Side-chain substitutions in a minibinder against ribosomal protein uL6

The target was large ribosomal subunit protein uL6.

Target sequence: MPKLAHISHSIALPEGASASIDGDVVTISKDGQSLSREFRHHKVEVRTGEGALEVFTNLPRRSDKALAGTWAAHLRNMTRGVDEGFEYRLKAVFSHFPMSLKVDGKQFMINNLFGEKVPRVAALPWSPAEVEVRVENKTDVVVKGADREKVGQTAANIESACKIKKRDRRVFQDGIYIVSKGA

Starting binder sequence: ESLYEQVRRAMPRRDFRRFMRRFQRQVFARFRRILRESRSEEEQQRRFEELEEWQEAEQLAALAAAQ

A model of the two together, with the target as the first chain:
């Protein structure tokens, strides 16, 4: 049976949101928030419709089918991002060395992890306008923004800064852990 | 002075190491259970608060027992 079928993923735009396509760049906007992403491929394309976006591919190979699914997921995240935004929450967990956490410019500073004298540092690659990072109640970290990938990467940087490489991880478990990926 | 420092001072070094090993194990076991079992962010947050209260109570109990 030849692959004569097409694949179409529909992504509904939330009320008040709009989408435009300029070349291969899709822009989704709502209430002054805007996210753009390039979607370039010879077999998979993005189209606008009435209140929706569509990821479409005709006679797809297996890889084209997988890419279409990935693009649909990216577009869904973009629509949610301009509408609700993304909020990752992390929690500093320790048994006996209370951590001290501080946002210092484009760095997240983690003091006293395992009693270490040299602070651990996580990069904050994006401005506060794009990805907000704050410390609540001394041990809670909130990472917010419209771009899910940037929010996720920022949270991952903080979590990874606490990793132990030359010690028994069954004993050395203090760290900052992602506990929520909600809106 | 933190409860950790108070407990450390209140007991012999061997007893302190035994307490801390057990305490660490329990803290992270409880933390992971909260992540696994919580059905909502509200439940999760409440259980994290309970974990912090439990941690304080354990250290206070260890301090009292050592005195």
């Amino acid at each position: 049976m030849p692959k004569l079928a097409h694949i179409s993923h529909s992504i509904a735009l939330p009320e008040g949101a709009s989408a435009s396509i300029d070349g291969d760049v899709v822009t989704i906007s709502k209430d002054g928030q805007s996210l753009s992403r390039e979607f370039r491929h010879h077999k998979v394309e993005v189209r606008t419709g009435e209140g929706a976006l569509e990821v479409f591919t005709n006679l797809p190979r297996r890889s084209d089918k997988a890419l279409a699914g990935t693009w649909a997921a990216h577009l869904r995240n973009m629509t949610r991002g301009v509408d609700e935004g993304f909020e990752y929450r992390l929690k500093a967990v320790f048994s006996h060395f209370p951590m001290s956490l501080k946002v210092d410019g484009k760095q997240f500073m983690i003091n006293n992890l395992f009693g270490e004298k040299v602070p651990r540092v996580a990069a904050l690659p994006w401005s506060p306008a794009e990805v907000e990072v704050r410390v609540e109640n001394k041990t809670d970290v909130v990472v917010k923004g419209a771009d899910r990938e940037k929010v996720g990467q920022t949270a991952a940087n903080i979590e990874s800064a606490c990793k132990i490489k030359k010690r028994d991880r069954r004993v050395f478990q203090d760290g900052i852990y992602i506990v929520s990926k909600g809106a | 002075e933190s409860l950790y420092e108070q407990v450390r001072r209140a007991m012999p070094r061997r007893d302190f190491r035994r307490f801390m090993r057990r305490f660490q194990r329990q803290v992270f076991a409880r933390f992971r259970r909260i992540l696994r079992e919580s059905r909502s962010e509200e439940e999760q947050q409440r259980r994290f608060e309970e974990l912090e209260e439990w941690q304080e109570a354990e250290q206070l109990a260890a301090l009292a027992a050592a005195q």

All structures and effects described here came from computation, and none was measured by experiment.

The first trial made the substitution F23L in helix 2 of the binder, and predicted binding was essentially unchanged. The phenylalanine had rested against S95, in a loop of the target, whereas the smaller leucine only grazed that residue. Close contact from an aromatic ring therefore seemed dispensable here, at least when a hydrophobic side chain took its place. The starting design remained the reference, the best design so far and the one on which the next trial was built.

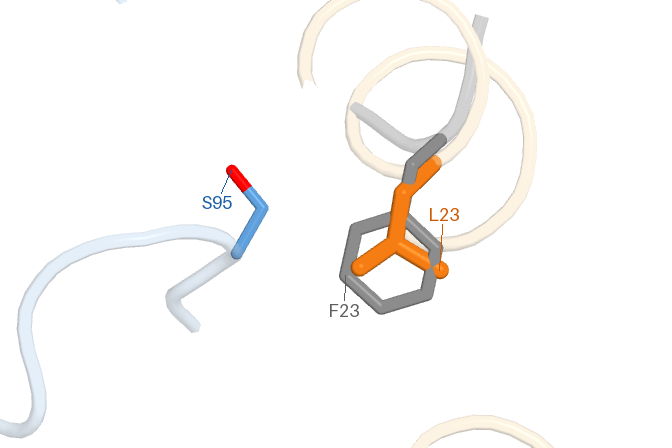
F23L beside target S95, with the old side chain in gray, the new one in orange and the target in blue. Each close-up shows one of several predicted models, with close polar atoms joined by dashes; only those that persist from model to model count as bonds in the text.

With F48E in helix 3, the binder fell far below the reference in predicted binding. F48 had lain against K91 and V179 on the strands of the target, and without it the binder could not be placed reliably. A glutamate near a lysine may look attractive, but much of a lysine side chain is hydrocarbon, and valine offers nothing to a charge. The substitution probably replaced a useful nonpolar contact with a carboxylate that was costly to bury. F48 was retained.

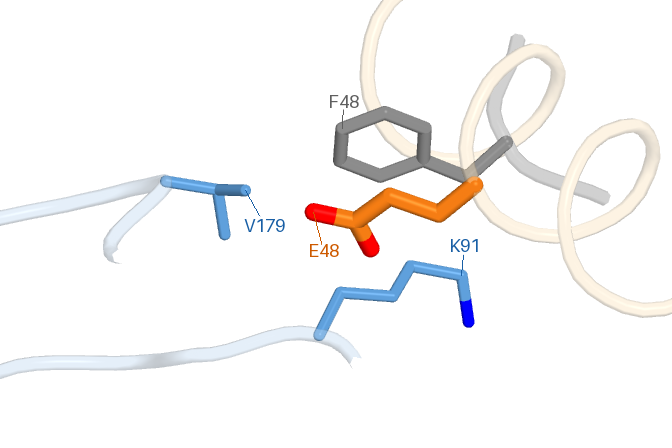
F48E with target K91 and V179, the variant overlaid on the pose of the earlier design.

The double substitution L35F/Q59Y was predicted to make the binder much worse. In the reference, L35 of helix 2 sat against target V179, while Q59 of helix 3 only brushed target S95. The variant had no dependable binding arrangement from which new contacts could be read. Both replacements introduced bulky rings, so crowding was a possible cause, but the trial could not show which position was responsible. Neither was kept.

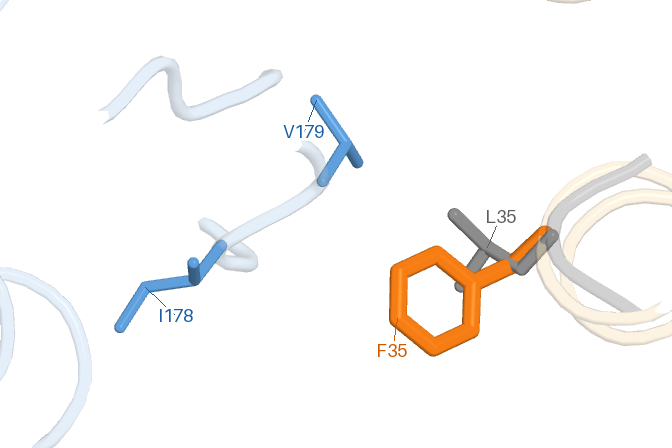
L35F beside target I178 and V179.

The fourth trial combined F31M/R32S/E41Y/Q44V, and computed affinity worsened sharply. In helix 2, F31 had covered target V93, Y177 and V179, and R32 had made a hydrogen bond to target Q173. In helix 3, E41 had bonded to target S180, and Q44 had both touched target V179 and bonded to its backbone. The variant gave no trustworthy model of the complex. Removing a ring from a hydrophobic patch while disturbing the surrounding hydrogen bonds was plausibly too much at once, although no single substitution could be blamed. The set was discarded.

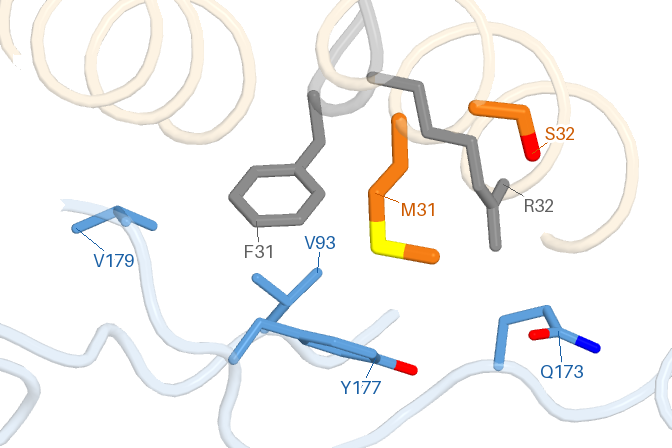
F31M and R32S with target V93, Q173, Y177 and V179.

When E41R/L51F was introduced into helix 3, predicted affinity rose. R41 preserved the hydrogen bond that the glutamate had made to target S180, and added a salt bridge to target E87 and a hydrogen bond to its backbone. A long, positive side chain appeared to suit this acidic partner, despite coming near the like charge of target R89. F51 lightly touched target K91 and V93, where the leucine had made no lasting contact. Binder E52 also settled against target K91, though close to the negative charge of target D140. The arginine offered the more obvious explanation, but the two substitutions were not tested separately. This variant became the reference.

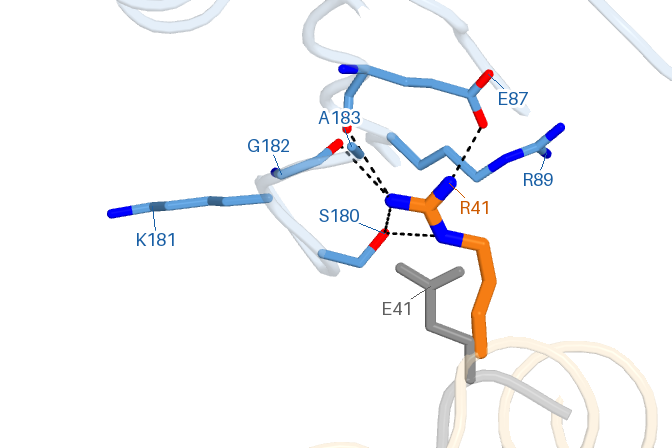
E41R with target E87, R89, S180, K181, G182 and A183.

After R32L/R41M/Q45M/E52Y, predicted binding was greatly reduced. The substitutions removed the side chains that formed salt bridges from binder R41 to target E87 and from binder E52 to target K91. Also replaced were R32, with its hydrogen bond to target Q173, and Q45, which had only skimmed target R89. No reliable complex emerged. The largely hydrophobic replacements presumably could not make up for the lost charge pairing, though their individual effects were unresolved. The reference stood.

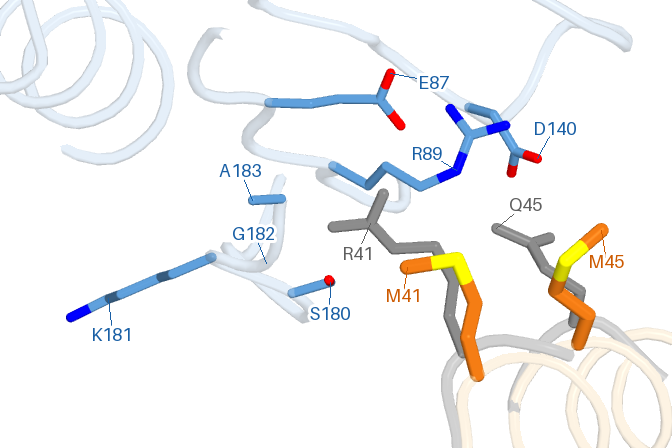
R41M and Q45M with target E87, R89, D140, S180, K181, G182 and A183.

Carrying F28H/R41I, the binder was predicted to underperform the reference by a wide margin. F28, in helix 2, had lain against target V93, Q173 and D174. The histidine lost V93, stayed against Q173, touched target F172, and made hydrogen bonds to D174 and the F172 backbone. I41 gave up the arginine's salt bridge and hydrogen bonds and merely grazed target S180 and G182. Binder V27, F31 and R32 gained contacts, but the bonds from binder Q24 to the target V171 backbone and from R32 to target Q173 disappeared. New contacts were thus no guarantee of a better design, and the lost hydrophobic cover, the lost charge pair or both may have outweighed them. Neither substitution was carried forward.

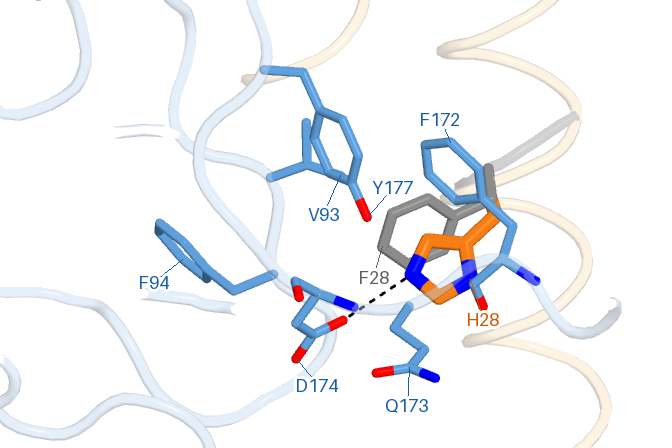
F28H with target V93, F94, F172, Q173, D174 and Y177.

With Q24H alone, in helix 2, the binder was expected to bind about equally well. The glutamine had rested against target S95 and H96 and bonded to the backbone of target V171. The histidine kept the S95 contact and the backbone bond and added hydrogen bonds to target S95 and Q173, but no longer lay against H96. Gains and losses may have balanced, with either polar side chain suiting these loops. The reference was left as it was.

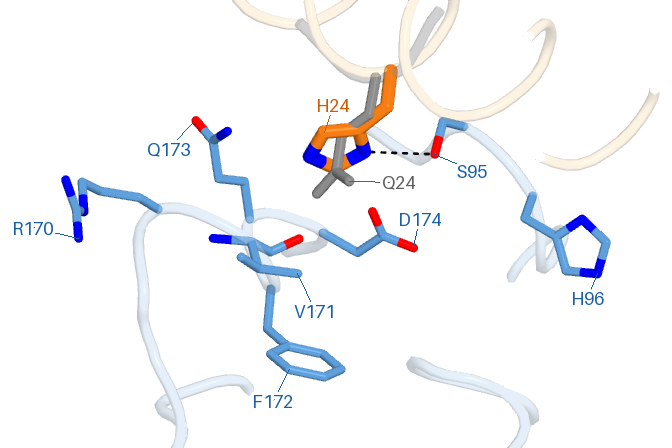
Q24H with target S95, H96, R170, V171, F172, Q173 and D174.

The ninth trial combined S2Y/E5L/Q24H/S40G, and computed affinity improved. Near the binder's N terminus, S2 had scarcely reached target P98, whereas Y2 lay against it, a pairing of aromatic and proline rings that is often favorable. H24 made the same contacts as in the preceding trial. Neither position 5, in helix 1, nor position 40, in a loop, had steady contact with the target before or after. Elsewhere, binder Y4 gained contact with target P98 and binder F16 with target H96, while binder Q55 lost its bond to the target F94 backbone. Since Q24H had been neutral alone, the tyrosine was a plausible source of the gain, although indirect effects of L5 or G40 could not be excluded. All four substitutions entered the new reference.

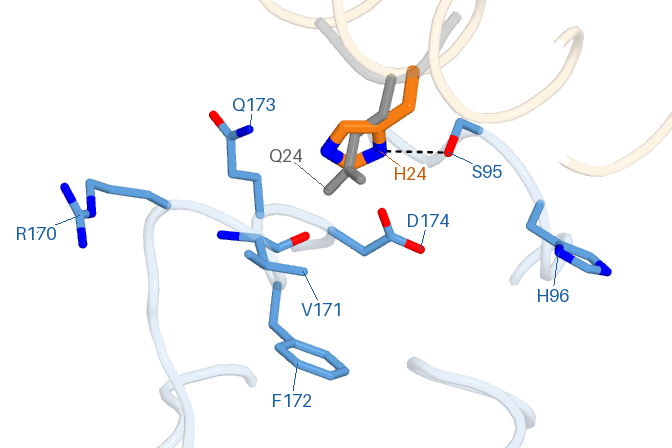
Q24H in the combined variant, with target S95, H96, R170, V171, F172, Q173 and D174.

When R32E/Q45A/F51L/E52Q was put into this design, predicted affinity fell steeply. Binder E52 had formed a salt bridge with target K91 and a hydrogen bond with target T139, and F51 had also come to rest against K91. A neutral glutamine could not preserve that charge pair, and leucine offered less surface than phenylalanine. R32E reversed the charge of the side chain bonded to target Q173, near the acidic target D174, while Q45A removed only a marginal contact with target R89. The variant could not be positioned with confidence, so these remained possible explanations. The set was dropped.

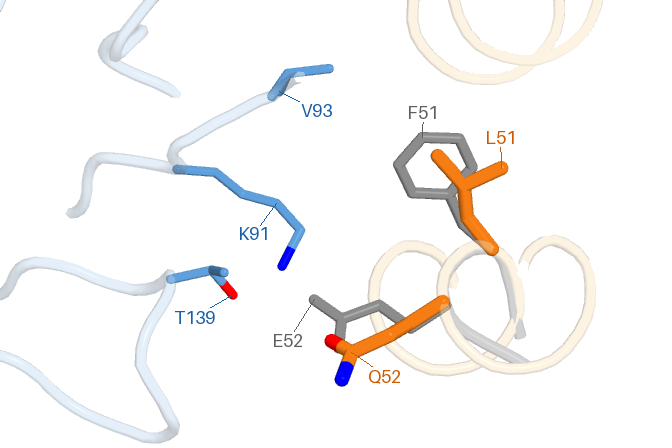
E52Q and F51L with target K91, V93 and T139, the variant overlaid on the pose of the earlier design.

Predicted binding was reduced after Q44K in helix 3. Like the glutamine, the lysine touched target V179 and bonded to its backbone, so the local contacts did not explain the result. The losses lay nearby: binder R41 gave up its bond to the target E87 backbone and its contact with target R89, and binder F51 drew away from target K91. An extra positive charge one helical turn from R41 may have unsettled this already basic region. Q44 was retained.

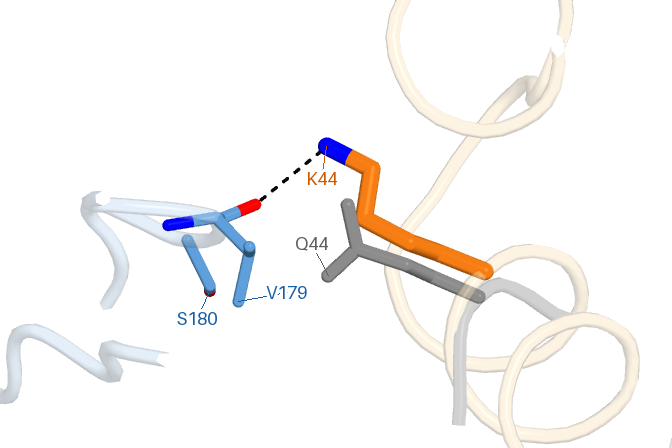
Q44K beside target V179 and S180.

With L35M in helix 2, the binder roughly matched the reference in predicted binding. Methionine lay against target V179 as leucine had, suggesting that a flexible hydrophobic side chain of similar size could do the same job. Binder E52 lost its close fit against target K91 and its hydrogen bond to target T139 without an evident net penalty. The reference kept its leucine.

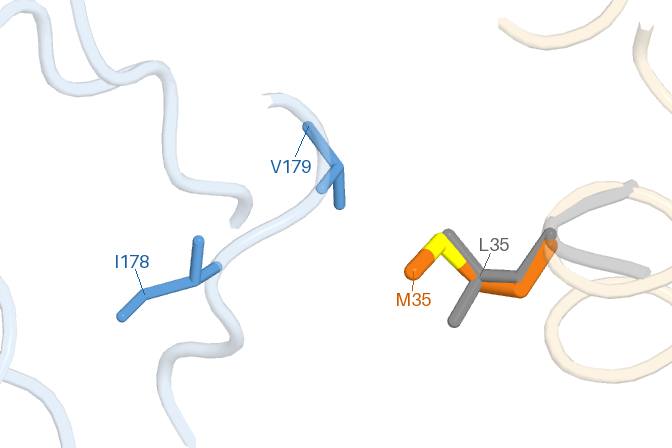
L35M beside target I178 and V179.

The substitution F31G was predicted to make the binder bind far worse. In the reference, this helix 2 ring spanned target K91, V93, Y177 and V179, and its removal left no credible model of the complex. Glycine could cover none of that surface, and its flexibility may also have weakened the helix. Because the substitution was made alone, it showed the importance of F31 more directly than the fourth trial had. The phenylalanine stayed.

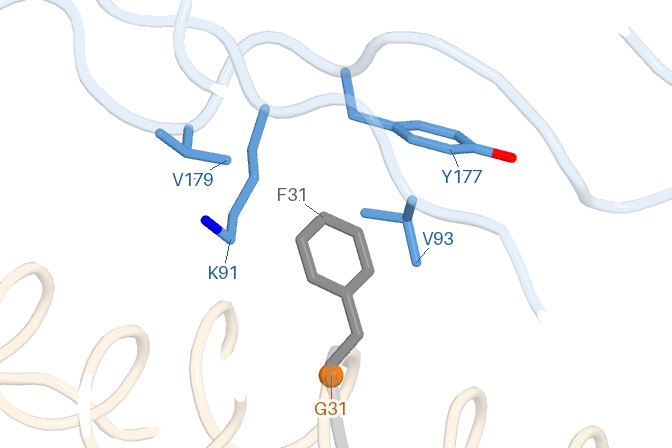
F31G with target K91, V93, Y177 and V179, the variant overlaid on the pose of the earlier design.

The fourteenth trial introduced M20A in helix 2, and computed affinity improved. The methionine had rested against target H96, whereas the alanine made no lasting contact with the target. Binder Y2, however, now lay against target F94 and bonded to the backbone of target S95, and binder Y4 gained contact with S95 while leaving target P98. Binder E52 again lost its close fit against target K91 and its bond to target T139. The smaller, helix-favoring side chain may have made room for the two tyrosines to settle against the target loop, so that giving up a direct contact allowed better ones nearby. This variant became the reference.

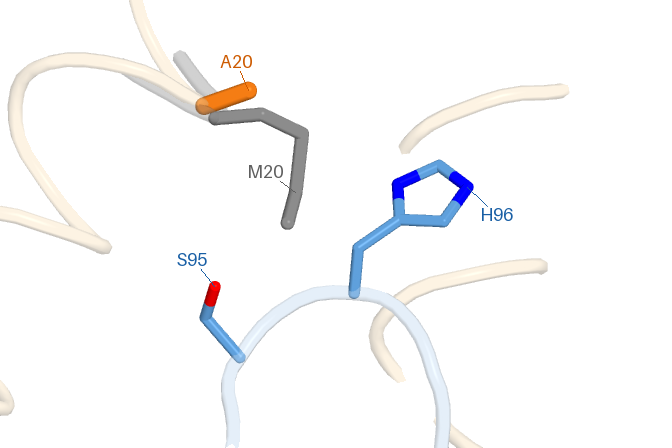
M20A beside target S95 and H96.

When Y2L was placed in the binder's N-terminal loop, predicted affinity fell. The tyrosine had contacted target F94 and P98 and bonded to the backbone of target S95, but the leucine maintained none of these interactions. Hydrophobic character alone was apparently insufficient. Like the original serine, leucine lacked the reach and broad face of the tyrosine, which supported the idea that S2Y had contributed in the ninth trial. Y2 was retained.

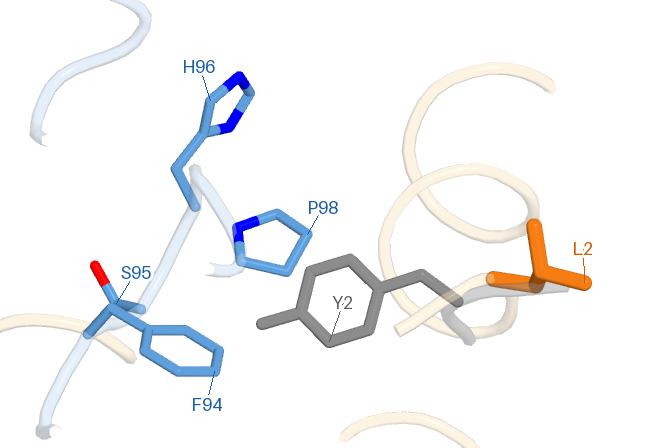
Y2L with target F94, S95, H96 and P98.

The best design overall was that of the fourteenth trial, which carried S2Y/E5L/M20A/Q24H/S40G/E41R/L51F. It was predicted to bind far better than the starting design, and its interface was modelled with confidence.

Final binder sequence: EYLYLQVRRAMPRRDFRRFARRFHRQVFARFRRILRESRGREEQQRRFEEFEEWQEAEQLAALAAAQ

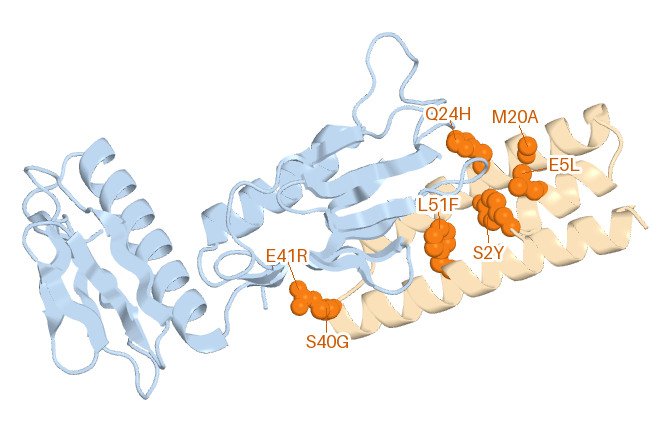
The whole final complex, with the target in pale blue, the binder in pale orange and the side chains that differ from the starting design as orange spheres.

Taken together, the predictions favored a binder that covered the strand surface formed by target K91, V93, Y177 and V179 with large hydrophobic side chains. Binder F31 and F48 had the clearest support, since glycine at the first and glutamate at the second each caused a severe predicted loss. F28 extended this cover, and position 35 accepted leucine or methionine. Around that core, the favored designs kept polar partners: R41 for target E87 and S180, E52 for target K91, R32 for target Q173, and a neutral Q44 for the backbone of target V179. The evidence for F28, R32, R41 and E52 was less direct, because each was changed only alongside other residues.

At the target loop from F94 to P98, the predictions favored tyrosine at binder position 2, with Y4 alongside and a small alanine at position 20. Position 23 tolerated phenylalanine or leucine, and position 24 glutamine or histidine. They disfavored stripping or charging the aromatic core, replacing several of the surrounding polar partners at once, placing lysine at position 44, and exchanging the tyrosine at position 2 for leucine.